Editing a minibinder against phosphoglycerate kinase

Target, phosphoglycerate kinase: MSRVHMIRHGRPASTWGEADPDPGLDAVGAEQARAVARTLLALPEPERPSRVISSPLRRCRETAQPLADALGVAVEIDSRVGEIPTPAALNAQDRPGWLRQAFQGRWSDIRGDLDYAAWTREVAQGVASHPGAAVFSHFVALNAAVSAATGEEAVAAFRPDHVSVTTFDVVDGALILVDKGGEASTQVL

Starting binder: SEEEEEYFKYIERMIRRLIELARRGDSEEFWAEARKLKRFLIEGLGMSEEDAEEVIEKVEYVWILQL

Structure prediction before any mutation:
Amino acid sequence: MSRVHMIRHGRPASTWGEADPDPGLDAVGAEQARAVARTLLALPEPERPSRVISSPLRRCRETAQPLADALGVAVEIDSRVGEIPTPAALNAQDRPGWLRQAFQGRWSDIRGDLDYAAWTREVAQGVASHPGAAVFSHFVALNAAVSAATGEEAVAAFRPDHVSVTTFDVVDGALILVDKGGEASTQVL
Amino acid sequence: SEEEEEYFKYIERMIRRLIELARRGDSEEFWAEARKLKRFLIEGLGMSEEDAEEVIEKVEYVWILQL
């Protein structure tokens, strides 16, 4: 069996009032990126990633870079593990409301340009195409991969924390969930 | 003034909480707190509906960027 790790990006910069559509990591996120690289490199050899795959978005690319540097490889881009596609006709100001409705339900309930249950399978196919890799991705795409592997129908079934590591085995081109990554707390003080 | 500083500090705390909820993917709590912030801006600070909505739209957009 061939192992693949899926990692949520580190903490992105949150510049209130700024119009940056693709922010990178803040200082905490940059340290998270270095720390998860050390964690992945410390895995036993059969589990240790030798390739680095990322969503095209800056926060994922920046989270992936420390591991890629340590391995001496390039960060490879795979858009299949990117952010959930929003409908093309949707105004930017309406995107949060659309995602809010998505988070309240099941993949099959999402109205948009795609069959979003099928999109979960496309995400999973993307991840499964990279056995032996660390795949840096997003909150929603991690839920999609887990849903495809387990049959979970809820869009937001778990809350992967920043740089949490969700582990699958690839068996006959399909993802088998080995371990879900650590989750963010449900309470905020 | 000291009163103005207290209001700005309070708004900053509310926005920080919303960002933390967004980072954790806590959608229901995020939207509940966003509604509370809007109410505070209108009823507590006397902000117009249009101006309060503009603030909330910016907070909602920050939520997307955290995912």
């Amino acid at each position: 069996m061939s192992r693949v790790h899926m990692i949520r990006h580190g903490r992105p910069a949150s510049t209130w009032g700024e119009a940056d559509p693709d922010p990178g990591l803040d200082a905490v996120g940059a340290e998270q990126a270095r720390a998860v690289a050390r964690t992945l490199l410390a895995l036993p050899e059969p589990e240790r990633p030798s390739r680095v795959i990322s969503s095209p978005l800056r926060r994922c690319r920046e989270t992936a870079q420390p591991l890629a540097d340590a391995l001496g490889v390039a960060v490879e881009i795979d858009s299949r593990v990117g952010e959930i596609p929003t409908p093309a006709a949707l105004n930017a100001q309406d995107r949060p409301g659309w995602l809010r409705q998505a988070f309240q339900g099941r993949w099959s309930d999402i109205r948009g340009d795609l069959d979003y249950a099928a999109w979960t399978r496309e995400v999973a196919q993307g991840v499964a195409s990279h056995p032996g890799a660390a795949v840096f991705s997003h909150f929603v795409a991690l839920n999609a991969a887990v849903s495809a592997a387990t049959g979970e129908e809820a869009v937001a079934a778990f809350r992967p924390d920043h740089v949490s590591v969700t582990t699958f085995d690839v068996v006959d081109g399909a993802l088998i969930l080995v371990d879900k990554g650590g989750e963010a707390s449900t309470q905020v003080l | 003034s000291e009163e103005e500083e207290e209001y700005f500090k309070y708004i900053e705390r509310m926005i920080r909480r919303l960002i933390e909820l967004a980072r954790r993917g806590d959608s229901e709590e995020f939207w509940a707190e966003a509604r509370k912030l809007k109410r505070f801006l209108i009823e507590g600070l006397g902000m117009s509906e249009e101006d309060a909505e503009e603030v909330i739209e910016k907070v909602e957009y920050v939520w997307i960027l955290q995912l």

All structures and binding outcomes here were predicted by computer, not measured.

1. The first mutant combined D26E, V59L, Y61F and I64S, and the modelled interface deteriorated. In the starting binder, Asp26 formed a salt bridge with target Arg159, Val59 rested on target Trp16, and Ile64 lay against target Arg95, Pro96 and Leu99. Serine may have supplied too little nonpolar surface, but the mutant could not be placed reliably, so the cause stayed open. The start remained the working design.

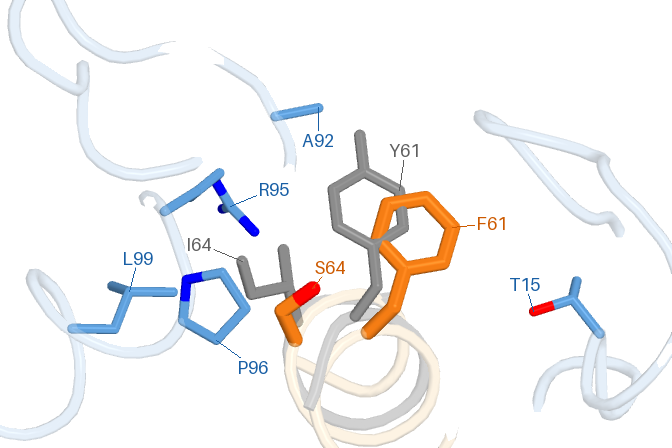
I64S and Y61F near target Arg95, Pro96 and Leu99, with old side chains gray, new ones orange and target residues blue. Each close-up shows one of several predicted models, with close polar atoms joined by dashes; the text follows the consensus of the predictions, so the two can differ.

2. With G25D, R35E, I64V and L65H, the modelled interface was essentially unchanged. Binder Asp25 reached target Thr186 through Val188, and Glu35 removed a positive charge from beside target Arg100. However, Val64 gave up target Arg95, and His65 lost target Pro21 while gaining a backbone hydrogen bond to target Arg59. Gains and losses may have cancelled, and nothing was kept.

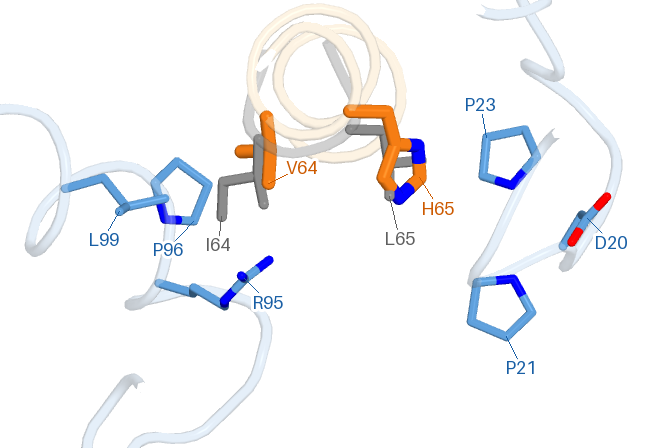
L65H and I64V with target Pro21, Pro23, Arg95, Pro96 and Leu99.

3. R23F, G25E, D26T and L67M made the modelled interface deteriorate and were dropped. Binder Arg23 had hydrogen bonded to target Ser14 and paired with target Asp26, which phenylalanine cannot do. Threonine likewise could not replace the binder's salt bridge to target Arg159. These losses were plausible causes, but no dependable placement emerged to confirm them.

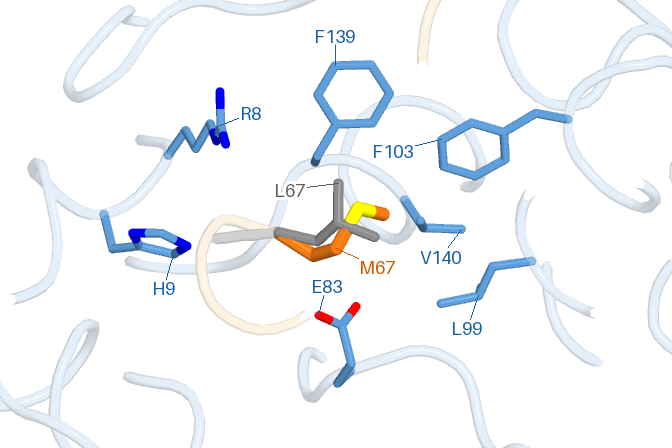
L67M among target His9, Leu99, Phe103 and Phe139.

4. The pair R35E and Q66N left the modelled interface about where it was. Binder Asn66, like the longer glutamine, touched target Pro12 and bonded through its backbone to target Arg8. Glu35 only grazed target Arg100, and any relief of repulsion was perhaps offset by binder Arg23 losing its hydrogen bond to target Ser14. The working design stayed the same.

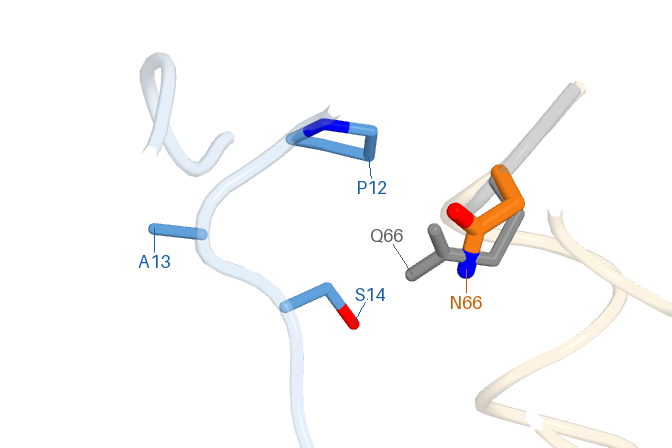
Q66N beside target Pro12, Ala13 and Ser14.

5. Under R35I, E60D and L65I, the modelled interface deteriorated. Binder Ile35 found no lasting partner, Asp60 still met target Pro96, and Ile65 lost target Pro21 while adding a backbone bond to target Arg59. Binder Trp63 also came off target Pro96. Thinner packing on these proline rings may have contributed, and the edits were discarded.

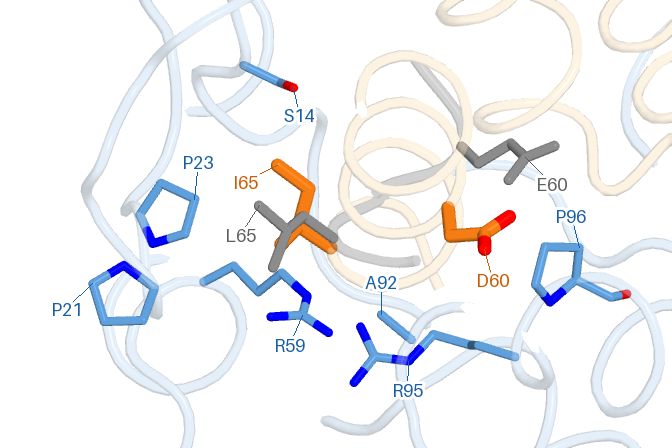
L65I and E60D with target Pro21, Pro23, Arg59 and Pro96.

6. R17E came with V59I, and the modelled interface deteriorated. Binder Arg17 had donated a hydrogen bond to the backbone of target Val188, a role glutamate cannot fill. Ile59 stayed against target Trp16, while binder Ile19 left target Ser14. Either the lost bond or the added bulk could have been responsible, and neither edit was retained.

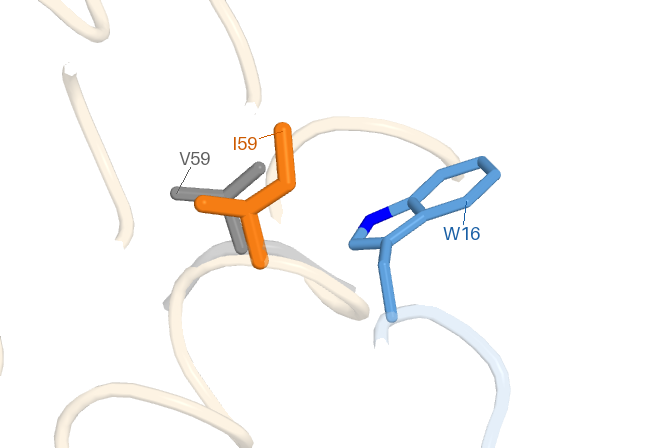
V59I next to target Trp16.

7. A mutant carrying R23H, E57F, L65K and Q66N improved the modelled interface. Binder Lys65 preserved leucine's contacts with target Pro21 and Pro23 and added hydrogen bonds to the backbone of target Thr15, Gly17, Ala19 and Asp20. Lysine seemed to suit this loop, offering a hydrocarbon stem to the prolines and an amine to the carbonyls. Phe57 met target Glu18, Ala92 and Gln93, where glutamate had made no stable contact, and Asn66 hydrogen bonded to target His162. His23 stayed against target Arg11 without arginine's like charge. The credit could not be divided, and all four edits entered the working design.

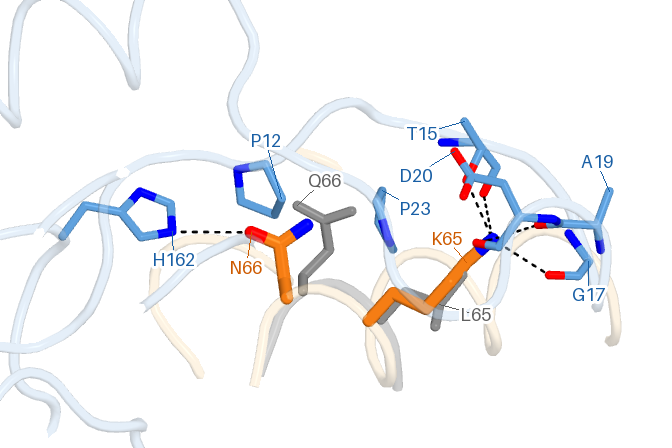
L65K and Q66N with target Thr15, Gly17, Ala19, Asp20 and His162.

8. Made alone, R35E improved the modelled interface and was carried forward. Binder Glu35 formed no persistent contact, so the likely benefit was removing arginine's repulsion of target Arg100. Earlier mutants had removed that charge without a net gain, which suggested that their other edits, or the older background, masked the effect.

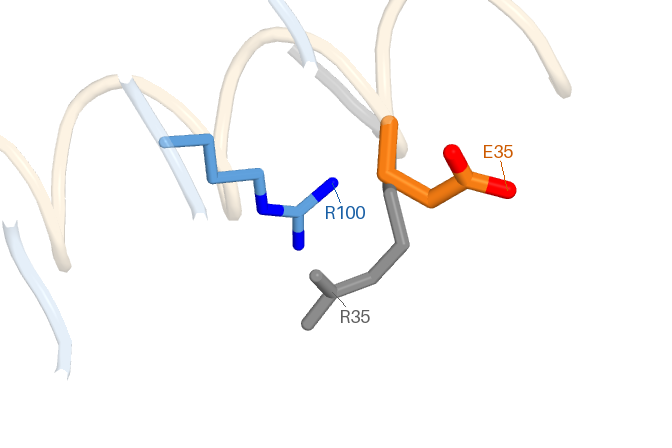
R35E near target Arg100.

9. The modelled interface deteriorated sharply with I19M, V59H, E60L and Y61R, which were all rejected. Binder Tyr61 had nestled among target Gly17, Glu18, Ala92, Arg95 and Pro96, hydrogen bonding to the Ala92 backbone. Arginine there could have repelled target Arg95, and His59 may have fitted target Trp16 less well than valine. The mutant's position was too uncertain to check either idea.

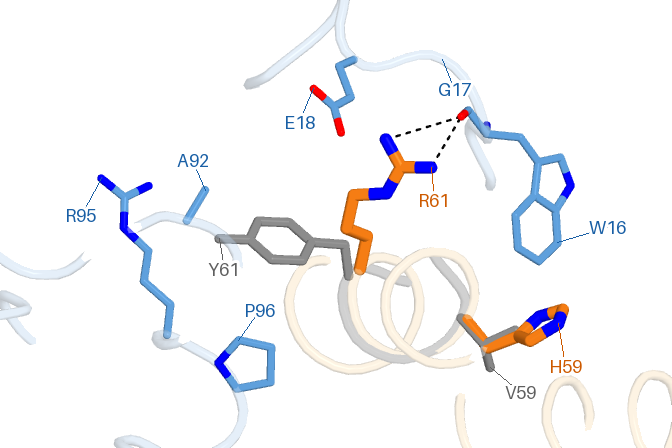
Y61R and V59H with target Trp16, Ala92, Arg95 and Pro96.

10. R24E, W31R, K58I and L67F caused a large deterioration of the modelled interface, so the working design stood. Binder Trp31 had covered target Pro96 and Arg100, Lys58 had lain along target Trp16 and Gly17, and Leu67 had fitted against target Leu99, Phe103 and Phe139. Without a trustworthy complex, repulsion from Arg31 and crowding by Phe67 remained only reasonable guesses.

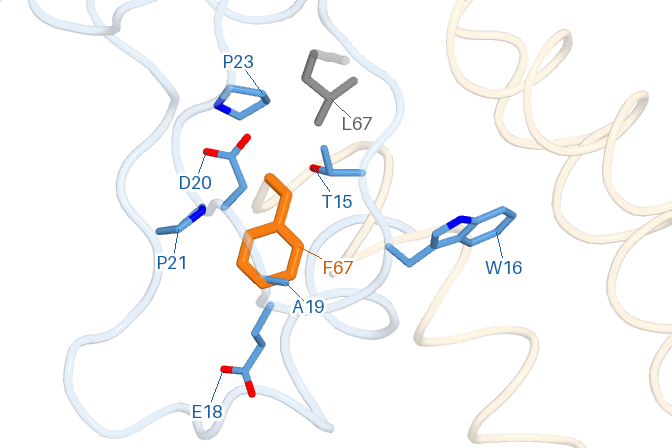
L67F, overlaid on the earlier design's pose, with target Trp16, Glu18, Pro21 and Pro23.

11. After the single edit E60H, the modelled interface deteriorated. Binder Glu60 had sat against target Pro96, whereas histidine met target Arg100 and Leu189 as the binder shifted. Binder Glu20 gained a salt bridge to target Arg11, but His23 lost target Arg8 and His162. The new seating apparently cost more than it returned, and Glu60 stayed.

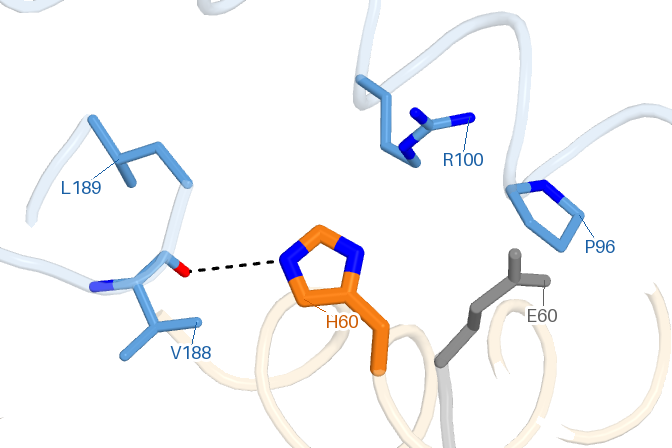
E60H with target Pro96, Arg100, Val188 and Leu189.

12. When I15Q, H23Y and I64T were combined, the modelled interface deteriorated severely. Binder Tyr23 hydrogen bonded to target Arg8 but abandoned histidine's contacts with target Arg11, Ser14 and His162. Gln15 still touched target Trp16, and Thr64 target Pro96 and Leu99, placing polar groups against largely nonpolar surfaces. Those mismatches and tyrosine's bulk may both have mattered. None of the edits was adopted.

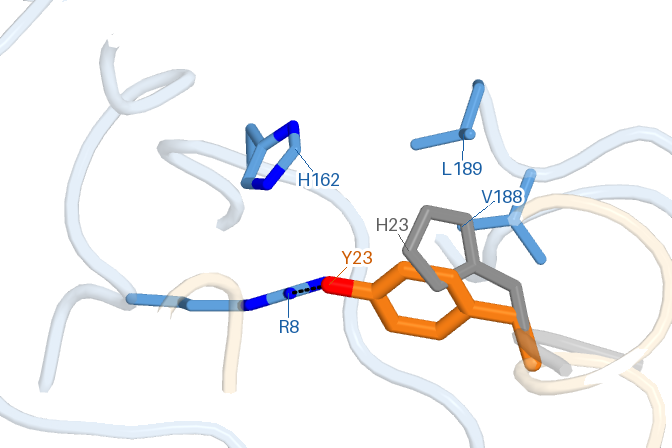
H23Y, with the old binder overlaid on the new pose, near target Arg8, His162 and Val188.

13. G25D and A34V together improved the modelled interface and joined the working design. Binder Gly25 had only skimmed target Phe139 and Arg159. Aspartate settled against Phe139, bonded through its backbone to Arg159 and formed a salt bridge with target Arg8. This apparently outweighed the nearby like charge of target Asp161 and the loss of binder His23's contacts with target Arg8 and His162. Val34 had no stable target contact, making Asp25 the likelier contributor, although it was not tested alone and had contacted a different patch in mutant 2.

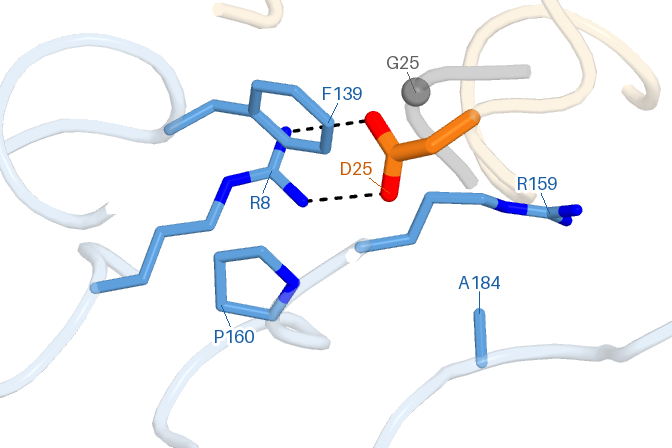
G25D with target Arg8, Phe139 and Arg159.

14. H23Q, E60V and I64D led the modelled interface to deteriorate and were set aside. Binder Asp64 gained a salt bridge to target Arg95, but left target Pro96 and Leu99 and approached the negative target Glu83, probably a poor trade. Gln23 hydrogen bonded to target Arg11 instead of Ser14, while Val60 remained on target Pro96.

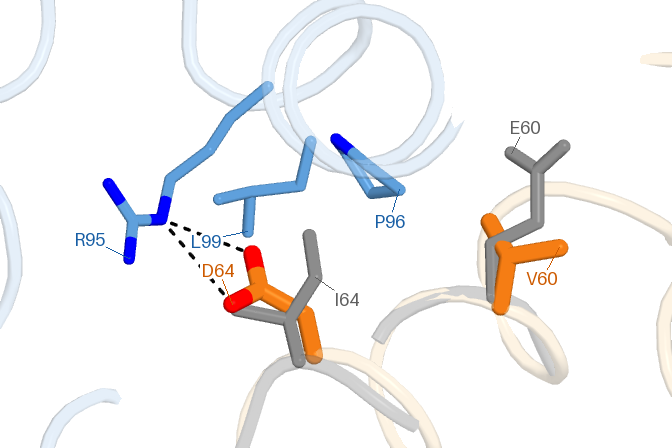
I64D and E60V beside target Arg95, Pro96 and Leu99.

15. With D25S, D26E, S27R and L67K, the modelled interface deteriorated greatly, and the working design was retained. Binder Ser25 lacked the charge that had paired with target Arg8, and Lys67 would have brought a charge to the hydrophobic target Leu99 and Phe103. Both were plausible liabilities, though the prediction settled on no convincing arrangement.

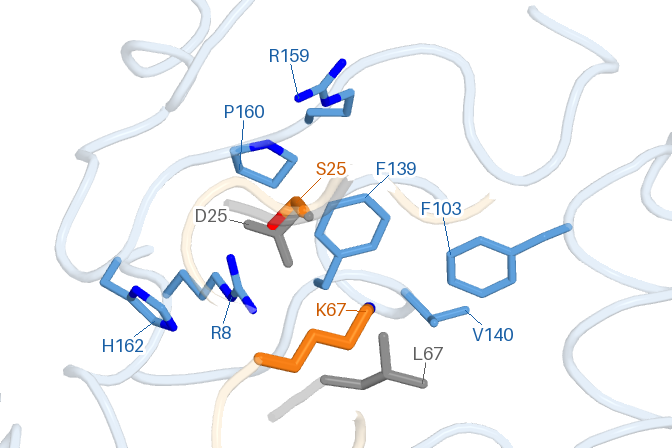
L67K and D25S, overlaid on the earlier design's pose, with target Arg8, Phe103, Phe139 and Arg159.

16. E53R, I56V and I64V improved the modelled interface and were kept. Binder Glu53 had had no regular partner, whereas arginine formed a salt bridge with target Asp94. Val56 made no consistent target contact, and Val64 held target Pro96 and Leu99 while releasing Arg95. Binder Trp63 also gained target Arg100. The new charge pair was the most evident explanation, but it was not isolated.

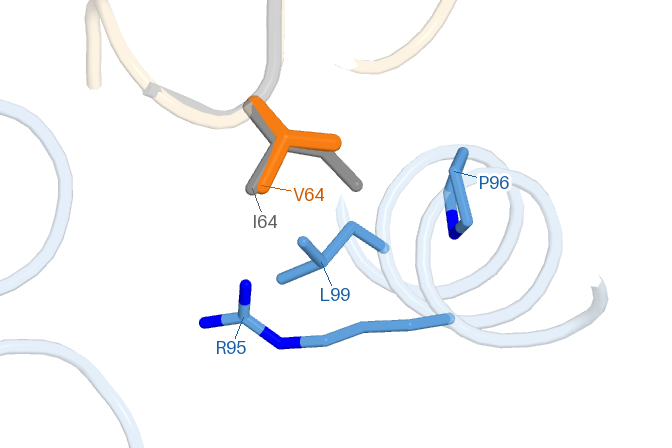
I64V with target Arg95, Pro96 and Leu99.

Mutant 16 was the best design overall, with a confidently modelled interface greatly improved over the start. It carried R23H, G25D, A34V, R35E, E53R, I56V, E57F, I64V, L65K and Q66N.

Final binder: SEEEEEYFKYIERMIRRLIELAHRDDSEEFWAEVEKLKRFLIEGLGMSEEDAREVVFKVEYVWVKNL

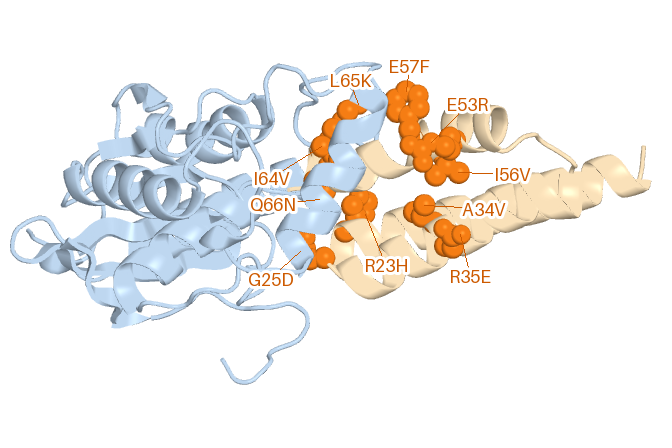
The whole final complex, with the target pale blue, the binder pale orange and side chains that differ from the start as orange spheres.

The predictions favored an interface carried mainly by the binder's third helix and tail, with nonpolar side chains on two target patches. Binder Ile15, Ile19, Val59 and Val62 gathered around target Trp16, while binder Trp31, Trp63, Val64 and Leu67 covered the surface formed by target Pro96, Leu99, Arg100 and Phe103. Aromatic residues at binder positions 57 and 61 spanned the gap between the target's Gly17 loop and the helix bearing Ala92.

Around this core, the favored polar residues were Lys65 for the backbone of that target loop, Asn66 for target His162, His23 for target Arg11 and Ser14, Asp25 for target Arg8, and Arg53 for target Asp94. These arrived in groups, so their individual worth remained inferred. Single edits supported only glutamate over arginine at binder position 35 and glutamate over histidine at 60. Judging from the combined mutants, the predictions also argued against polar side chains at binder position 64, large aromatics at 23, arginine at 31 or 61, and replacing Leu67.